# Editing an antibody Fv against an acidic site on a DinB family protein

A surface crowded with carboxylates is hard to bind, because burying them costs favorable interactions with water. The target here, a DinB family protein from Actinomycetota, poses this problem at a largely helical site where aspartates and glutamates mix with an arginine and several nonpolar side chains. All structures and binding effects described are computed, and none is measured.

Target sequence: MDRDALLGREDEAWSAFVDAFAGLPDDRREVEGVVPGWSVKDLVWHCGYWADYVGDVLERISAGQPEPPDQDWEALNTMVAEDGKRLPWDEVIVAAERGRDRARAALIAMSDVTDAAASEFTDETFDHYEEHTAEIAAFAAAGKG

Starting Fv: VH: QVQLQESGPGLVKPSETLSLTCTVSGFSGVPNTIHWVRQAPGKGLEWLGVIIGSVLTLYNTPFTSRLTISVDTSKNQFSLKLSSVTAADTAVYYCARFRGIRFRHWGQGTLVTVSS VL: EIVLTQSPDFQSVTPKEKVTITCRASQSVWPTLHWYQQKPDQSPKLLIKHASLLLSGIPSRFSGSGSGTDFTLTINSLEAEDAATYYCQQSYNIRVTFGQGTKLEIK

The predicted pose of the binder on its target:
């Protein structure tokens, strides 16, 4: 029941995220400045990375294993973005979809969706996609003028 | 660790512009989402608006004509300007940062009094 | 705008009693409903995120429950230090809102 609600919200937010960039011409996907230093491609890579990350967290919870340790999340974001800048758009979007799929599959496979697991999934999927959807939509709209 | 500190004048005259700064320390280059919230004496928390990254601002509807939220990315400083203030704008003003759309880090707050 | 309505606005309570505070949303917001405690002259402190997840370091006498539009913060066996104002807050979308607050005082 709660699982189905989380999956529904994730699907709605992902669809809105994709719609925000789906109409962009190829030459706009890698233009920096959607946020400082980051392009639409960078944000798609970023969101996919964190969806994949939460898939790992949920898999560990299901296996009774320790969650990943705290770290400098902002430094990690910078390093992850550098890796994604070297990849073409087609590889970035495929990787982001795989990260999304992993997060969803991990939630589906849990026998008991704990409050912690629900909170992690919320933070790193639909709340996260929604943050960046507004940025991408504004960037896309400005280029149409 | 991230820390937020509000600063600005404690007293503003009616009809003038209230101007505040939020300095974020412990930042390591990740895009910032900074919200502004205020609390009038003896009253509840009131959301004013948000800046997402350094480009997109969204304002609470009653404030859209008077409120400007901005950022100086070179100084990692966020600003709030509220024009044409009245006594009703007397409040403690907070900036807050978090991952997602929940408040995870709050500044200590700064009281602004609007009085002649 | 998503309106959050808390009940009661104010309650005078005796230590050791159970306290229940409600928050009703004008639309479904689960799981993105959070509870804060605010003591005089302090910033709000997050107690519970996502309706029911108790934050590290928060005493176990605090609990949250609810789904859809109806949410509850419970304090089992109130302590004197729990005298504060409590707020619910939704983050269903980026335009966050707060309940009007519930002030608890010790008799």
């Amino acid at each position: 029941m709660d699982r189905d609600a989380l999956l529904g919200r994730e699907d709605e937010a992902w669809s809105a995220f994709v719609d925000a960039f789906a109409g962009l011409p190829d030459d706009r996907r890698e233009v920096e400045g959607v946020v400082p230093g980051w392009s639409v491609k960078d944000l798609v890579w970023h969101c996919g990375y964190w969806a994949d990350y939460v898939g790992d967290v949920l898999e560990r919870i299901s296996a009774g294993q320790p969650e990943p340790p705290d770290q400098d999340w902002e430094a990690l974001n910078t390093m992850v973005a550098e890796d994604g800048k070297r990849l073409p758009w087609d590889e970035v979007i495929v990787a982001a979809e795989r990260g999304r799929d992993r997060a969803r599959a991990a939630l589906i496979a849990m026998s008991d969706v704990t409050d912690a697991a629900a909170s992690e999934f919320t933070d790193e999927t639909f709340d996260h996609y929604e943050e960046h959807t507004a940025e991408i939509a504004a960037f896309a709209a400005a280029g149409k003028g | 660790q991230v820390q937020l500190q509000e600063s600005g004048p404690g007293l503003v005259k009616p009809s003038e512009t209230l101007s505040l700064t939020c300095t974020v320390s412990g930042f390591s280059g990740v895009p910032n989402t900074i919200h502004w919230v205020r609390q009038a004496p003896g009253k509840g928390l009131e959301w004013l608006g948000v800046i997402i990254g350094s480009v997109l601002t969204l304002y609470n509807t009653p404030f859209t004509s008077r409120l400007t939220i901005s950022v100086d990315t070179s100084k990692n400083q966020f600003s709030l300007k509220l024009s044409s203030v009245t006594a009703a704008d007397t409040a403690v003003y907070y900036c807050a940062r978090f991952r997602g759309i929940r408040f995870r880090h709050w500044g200590q707050g700064t009281l602004v009094t609007v009085s002649s | 705008e998503i309106v959050l309505t808390q009940s009661p606005d104010f309650q005078s309570v005796t230590p050791k009693e159970k306290v229940t505070i409600t928050c009703r949303a004008s639309q479904s917001v689960w799981p993105t409903l959070h509870w804060y405690q605010q003591k005089p002259d302090q910033s709000p402190k997050l107690l519970i995120k996502h309706a029911s997840l108790l934050l590290s370091g928060i005493p176990s006498r605090f609990s949250g429950s609810g789904s859809g539009t109806d949410f509850t913060l419970t304090i089992n066996s109130l302590e004197a230090e729990d005298a504060a104002t409590y707020y619910c807050q939704q983050s269903y979308n980026i335009r966050v809102t707060f309940g009007q607050g519930t002030k608890l005082e010790i008799k």

Numbering is sequential along each chain. Binder residues are marked heavy-chain or light-chain, and unmarked residues belong to the target. Each variant is built on and compared with the baseline, the best design so far.

## Variant 1: heavy-chain glycine 29 to aspartate and isoleucine 101 to arginine; light-chain threonine 32 to aspartate

Heavy-chain Gly29 in CDR-H1 grazes Thr78, heavy-chain Ile101 in CDR-H3 has no stable partner, and light-chain Thr32 in CDR-L1 hydrogen-bonds to Arg9. The variant greatly underperforms in silico, so the starting Fv remains the baseline. No reliable complex emerges to explain the loss.

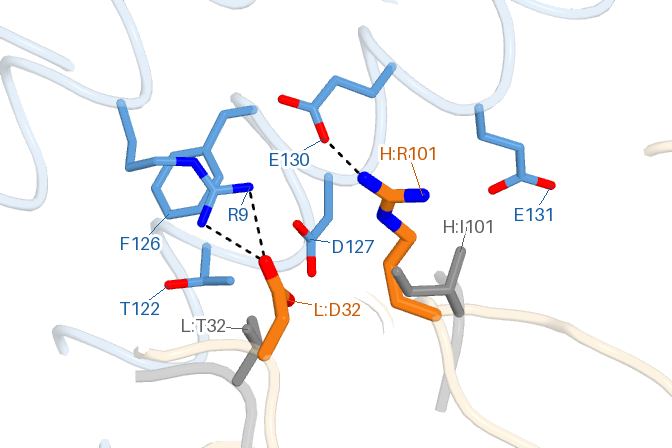
Heavy-chain isoleucine 101 to arginine and light-chain threonine 32 to aspartate, with old side chains gray, new ones orange and target residues, including Arg9, Asp127 and Glu130, blue. These views use one predicted model apiece and draw its polar contacts as dashes; only those that persist from model to model count as bonds in the text.

## Variant 2: heavy-chain valine 30 to isoleucine and glycine 53 to tyrosine

Heavy-chain Val30 in CDR-H1 rests against Asn77, while heavy-chain Gly53 in CDR-H2 skims Val35, Pro36 and Glu135. By the model, this variant is less likely to bind, and it is dropped. Its placement is uncertain, so crowding by the larger side chains is only a possibility.

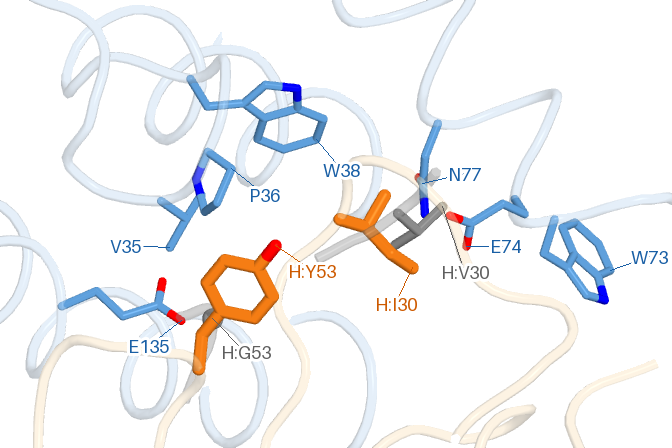
Heavy-chain valine 30 to isoleucine and glycine 53 to tyrosine, with target Val35, Pro36, Asn77 and Glu135.

## Variant 3: light-chain threonine 32 to aspartate and isoleucine 94 to phenylalanine

Light-chain Thr32 hydrogen-bonds to Arg9, and light-chain Ile94 in CDR-L3 makes no lasting contact. The pair outperforms the baseline in silico and is carried forward.

Light-chain Asp32 forms a salt bridge with Arg9, despite lying near the negative Asp127, and light-chain Phe94 lies against Glu130 and Glu131. Heavy-chain Arg99 and Arg102 also gain salt bridges. Charge pairing and added packing may both contribute.

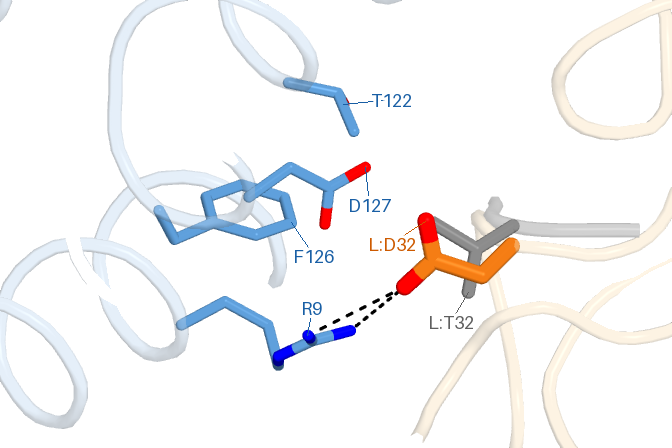
Light-chain threonine 32 to aspartate, with target Arg9 and Asp127.

## Variant 4: heavy-chain serine 28 to histidine and threonine 33 to isoleucine

In this baseline's CDR-H1, heavy-chain Ser28 brushes Glu74 and heavy-chain Thr33 hydrogen-bonds to Glu131. The edits are predicted to be damaging and are not kept.

The binder shifts, setting heavy-chain His28 against Trp50 and heavy-chain Ile33 against Glu131 and Glu135. Replacing a hydroxyl with hydrocarbon beside carboxylates may be part of the cost.

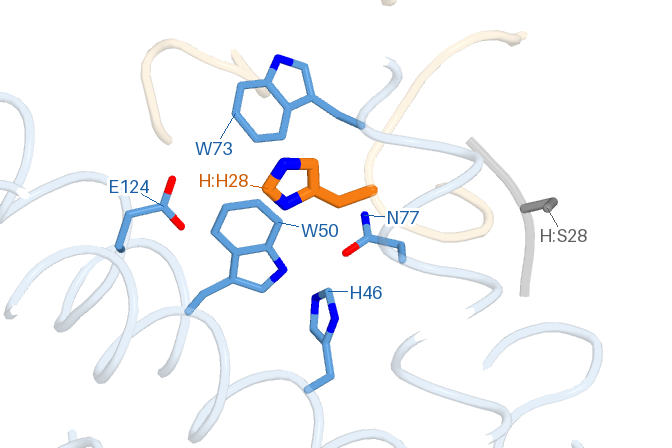
Heavy-chain serine 28 to histidine, with target His46, Trp50 and Trp73 and the old binder laid onto the new pose.

## Variant 5: heavy-chain phenylalanine 27 to leucine and arginine 99 to serine

Heavy-chain Phe27 in CDR-H1 leans on Glu74. Heavy-chain Arg99 in CDR-H3 forms salt bridges with Asp127 and Glu130 and hydrogen-bonds to the Asp127 backbone. The variant underperforms in silico, and the baseline stands.

Heavy-chain Leu27 and Ser99 scarcely reach Glu74 and Glu131, respectively, suggesting that the smaller side chains sacrifice useful packing and charge pairing.

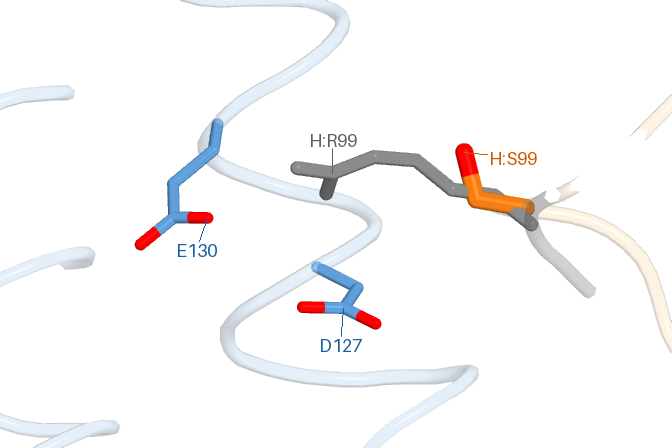
Heavy-chain arginine 99 to serine, with target Asp127 and Glu130.

## Variant 6: heavy-chain isoleucine 101 to leucine and arginine 102 to isoleucine; light-chain histidine 50 to serine

Heavy-chain Ile101 still lacks a partner, whereas heavy-chain Arg102 contacts Trp73 and pairs with Glu120 and Glu124. Light-chain His50 in CDR-L2 sits against Ser119 and Thr122, hydrogen-bonding to the serine. Binding becomes far less likely by the model, and the edits are discarded. No dependable pose results, but losing the salt bridges and histidine contacts is a plausible cause.

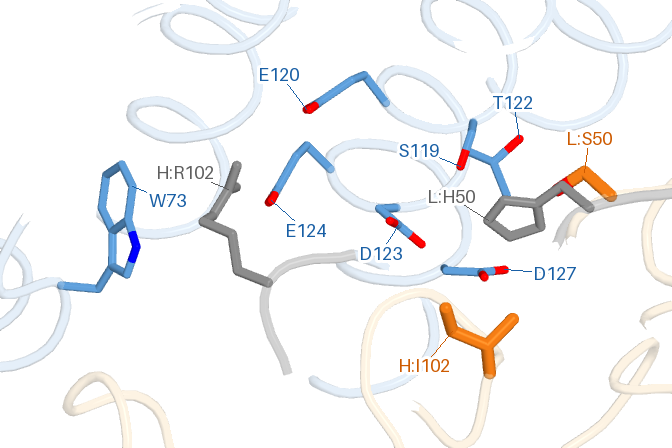
Heavy-chain arginine 102 to isoleucine and light-chain histidine 50 to serine, laid onto the earlier pose, with target Ser119, Glu120 and Glu124.

## Variant 7: heavy-chain asparagine 32 to leucine; light-chain serine 52 to aspartate

Heavy-chain Asn32 in CDR-H1 has no persistent target contact, and light-chain Ser52 in CDR-L2 hydrogen-bonds to Asp115. The combination is predicted to be severely damaging and is set aside. The complex cannot be modelled with confidence, although repulsion between the new aspartate and Asp115 could contribute.

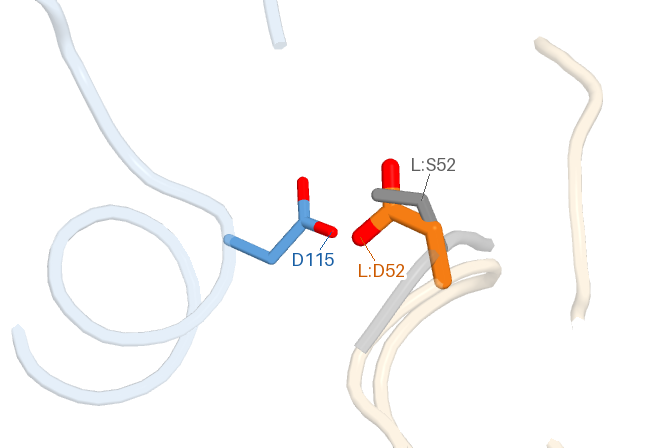
Light-chain serine 52 to aspartate, with target Asp115.

## Variant 8: heavy-chain glycine 29 to aspartate and isoleucine 101 to arginine; light-chain leucine 53 to valine

Heavy-chain Gly29 now grazes Trp38, heavy-chain Ile101 remains unengaged, and light-chain Leu53 in CDR-L2 covers Asp115, Ala116 and Ser119. This variant outperforms the baseline in silico and replaces it.

Heavy-chain Arg101 forms salt bridges with Asp127 and Glu130, which may outweigh its closeness to the positive Arg9. Heavy-chain Asp29 finds no stable partner, light-chain Val53 still meets Asp115 and Ser119, and heavy-chain Arg97 gains a salt bridge with Glu74. All three edits of variant 1 are now present, so their effect appears to depend on the surrounding sequence.

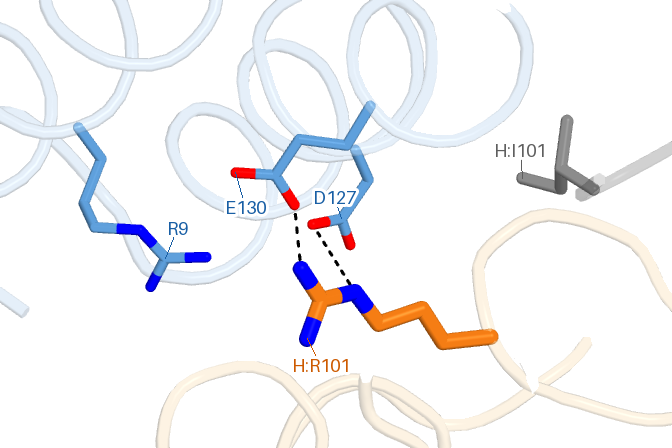
Heavy-chain isoleucine 101 to arginine, with target Arg9, Asp127 and Glu130 and the old binder laid onto the new pose.

## Variant 9: heavy-chain proline 31 to serine; light-chain tryptophan 30 to aspartate

Heavy-chain Pro31 in CDR-H1 contacts Val35, and light-chain Trp30 in CDR-L1 rests on Met1 and Leu6. Together the edits are predicted to be advantageous, and both enter the baseline.

Light-chain Asp30 keeps the Met1 contact and adds a backbone hydrogen bond to Arg9, while heavy-chain Ser31 lightly touches His132 and Glu135. An acid may suit the surroundings of Arg9, though neither edit is tested alone.

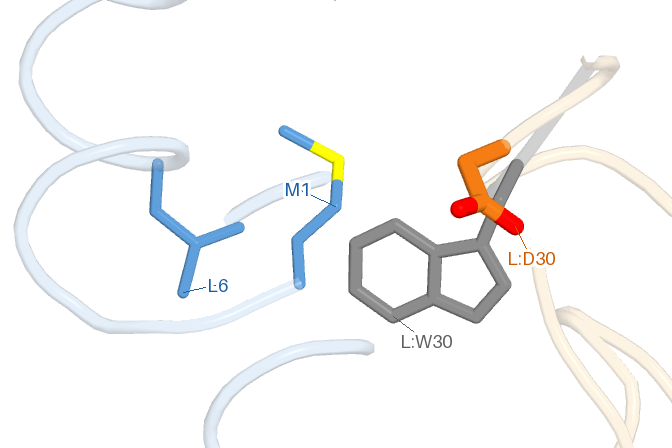
Light-chain tryptophan 30 to aspartate, with target Met1 and Leu6.

## Variant 10: light-chain lysine 49 to arginine and serine 52 to glycine

Light-chain Lys49, a framework residue, forms a salt bridge with Asp123, and light-chain Ser52 hydrogen-bonds to Asp115. The model rates the variant less likely to bind, leaving the baseline unchanged.

Light-chain Arg49 turns to Ser119 and Glu120, and light-chain Gly52 loses Asp115. The new contacts apparently do not repay those lost.

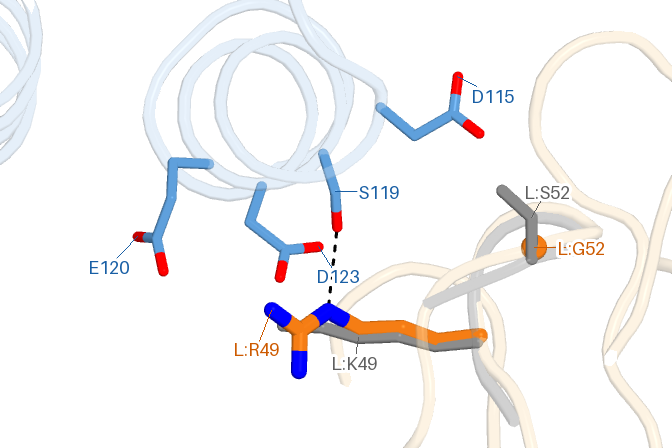
Light-chain lysine 49 to arginine and serine 52 to glycine, with target Asp115, Ser119, Glu120 and Asp123.

## Variant 11: heavy-chain phenylalanine 27 to glycine; light-chain proline 31 to asparagine

Heavy-chain Phe27 lies against Glu74, and light-chain Pro31 in CDR-L1 nestles among Met1, Thr122 and Phe126. The variant underperforms by a wide margin in silico and is dropped.

Heavy-chain Gly27 hardly reaches Glu74, light-chain Asn31 retains only Met1, and light-chain Asp30 loses its backbone bond to Arg9. Reduced packing in both chains is the likely cause.

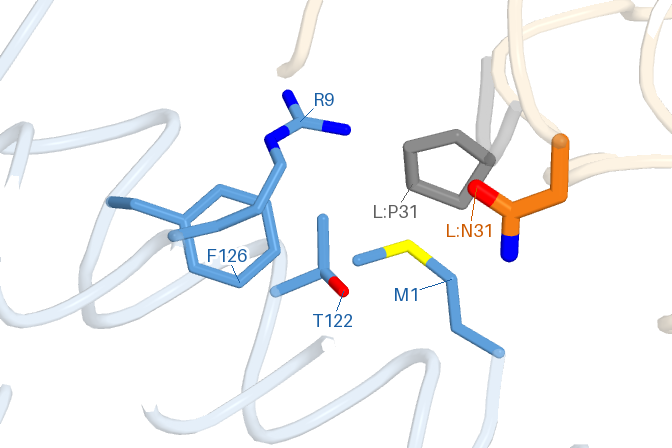
Light-chain proline 31 to asparagine, with target Met1, Thr122 and Phe126.

## Variant 12: heavy-chain valine 30 to isoleucine and arginine 101 to serine; light-chain proline 31 to phenylalanine

Heavy-chain Val30 now contacts Trp38 and His46, heavy-chain Arg101 pairs with Asp127 and Glu130, and light-chain Pro31 meets Met1, Thr122 and Phe126. These edits are predicted to be damaging and are not retained.

Heavy-chain Ile30 keeps the same partners, heavy-chain Ser101 loses both salt bridges, and light-chain Phe31 exchanges Phe126 for Leu6. Light-chain Asp30 and Asp32 gain salt bridges with Arg9, seemingly too little compensation.

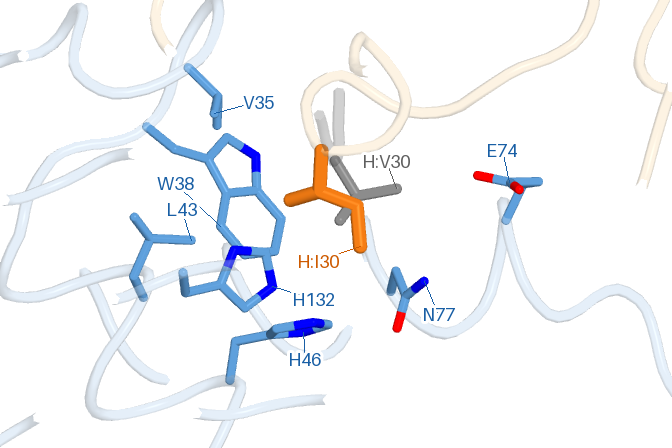
Heavy-chain valine 30 to isoleucine, with target Trp38 and His46.

## Variant 13: heavy-chain serine 28 to glutamate and valine 30 to phenylalanine; light-chain histidine 50 to arginine

Heavy-chain Ser28 hydrogen-bonds to Glu74 through both backbone and side chain. Heavy-chain Val30 touches Trp38 and His46, and light-chain His50 engages Ser119 and Thr122. The variant is far less likely to bind, by the model, and the baseline holds.

Heavy-chain Glu28 loses the hydrogen bonds and probably repels Glu74, while heavy-chain Phe30 loses His46. Light-chain Arg50 adds salt bridges with Asp123 and Asp127, but these do not rescue the combination.

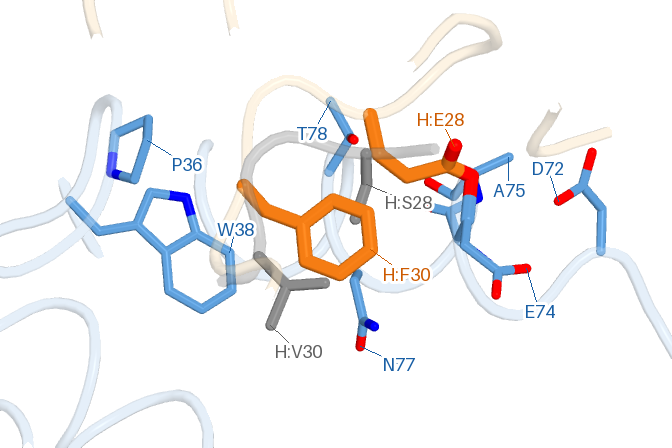
Heavy-chain valine 30 to phenylalanine and serine 28 to glutamate, with target Trp38 and Glu74.

## Variant 14: heavy-chain leucine 56 to tryptophan and arginine 101 to glutamate

Heavy-chain Leu56 in CDR-H2 skims Ala138, and heavy-chain Arg101 bridges Asp127 and Glu130. In silico the variant underperforms sharply and is discarded. Its pose is unresolved, but a glutamate facing two carboxylates would be expected to repel them.

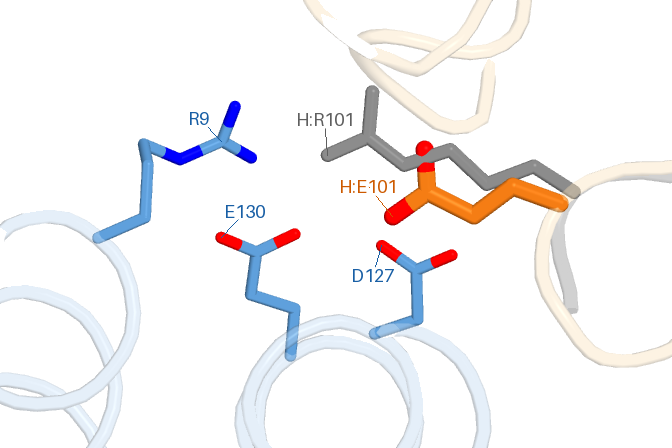
Heavy-chain arginine 101 to glutamate, with target Arg9, Asp127 and Glu130.

## Variant 15: heavy-chain serine 28 to phenylalanine and arginine 102 to glutamine

Heavy-chain Ser28 hydrogen-bonds to Glu74, and heavy-chain Arg102 pairs with Asp123 in this baseline. The edits are predicted to be highly damaging and are left out.

Heavy-chain Phe28 only brushes Thr78, heavy-chain Gln102 holds Asp123 by a hydrogen bond, and heavy-chain Arg97 loses Glu74. Weaker anchoring at Glu74 may matter, since heavy-chain Arg104 supplies a replacement salt bridge at Asp123.

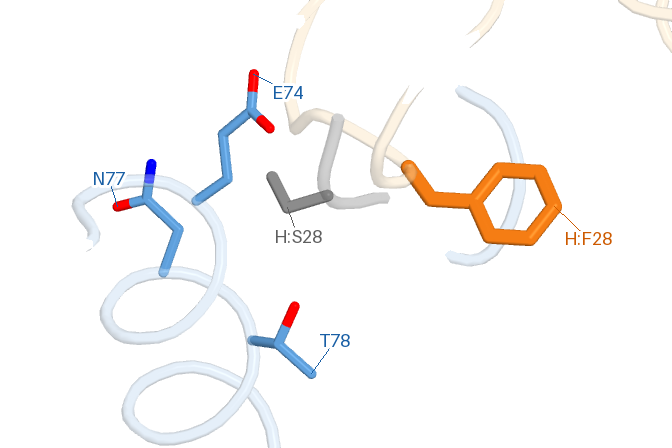
Heavy-chain serine 28 to phenylalanine, with target Glu74, Asn77 and Thr78.

## The combined edits

Variant 9, which also carries the edits of variants 3 and 8, is the best overall and far outperforms the starting Fv in silico. Its interface is predicted with confidence.

Final Fv: VH: QVQLQESGPGLVKPSETLSLTCTVSGFSDVSNTIHWVRQAPGKGLEWLGVIIGSVLTLYNTPFTSRLTISVDTSKNQFSLKLSSVTAADTAVYYCARFRGRRFRHWGQGTLVTVSS VL: EIVLTQSPDFQSVTPKEKVTITCRASQSVDPDLHWYQQKPDQSPKLLIKHASVLLSGIPSRFSGSGSGTDFTLTINSLEAEDAATYYCQQSYNFRVTFGQGTKLEIK

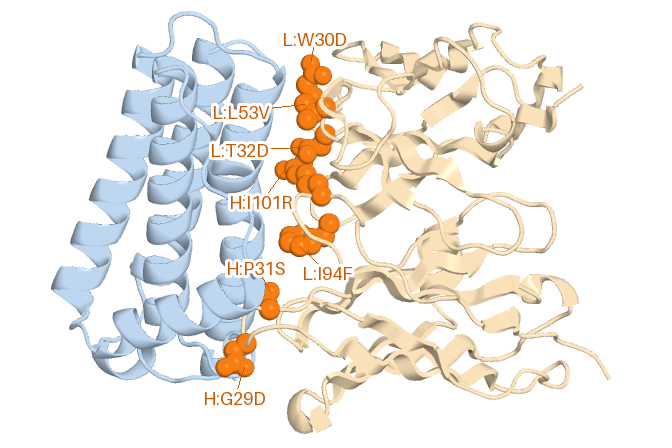
The final complex, with the target pale blue, the binder pale orange and side chains that differ from the start as orange spheres.

## What this target wants from a binder

Because the edits come in groups, preferences at single positions are inferences. The predictions favor positive side chains facing the helical acids: heavy-chain Arg101 at Asp127 and Glu130, heavy-chain Arg102 and light-chain Lys49 at Asp123, and heavy-chain Arg97 at Glu74. Near Arg9 they favor light-chain Asp30 and Asp32, although neither holds a salt bridge in the final model.

They also favor neutral hydrogen-bonding residues, with heavy-chain Ser28 at Glu74, light-chain His50 at Ser119 and light-chain Ser52 at Asp115. Packing comes from the aromatic heavy-chain Phe27 and light-chain Phe94, and from the compact heavy-chain Val30 and light-chain Pro31 and Val53.

The predictions argue against acids at heavy-chain positions 28 and 101 or light-chain position 52, added bulk at heavy-chain positions 28 and 30, smaller side chains at heavy-chain position 27, and removal of heavy-chain Arg99, Arg101 or Arg102.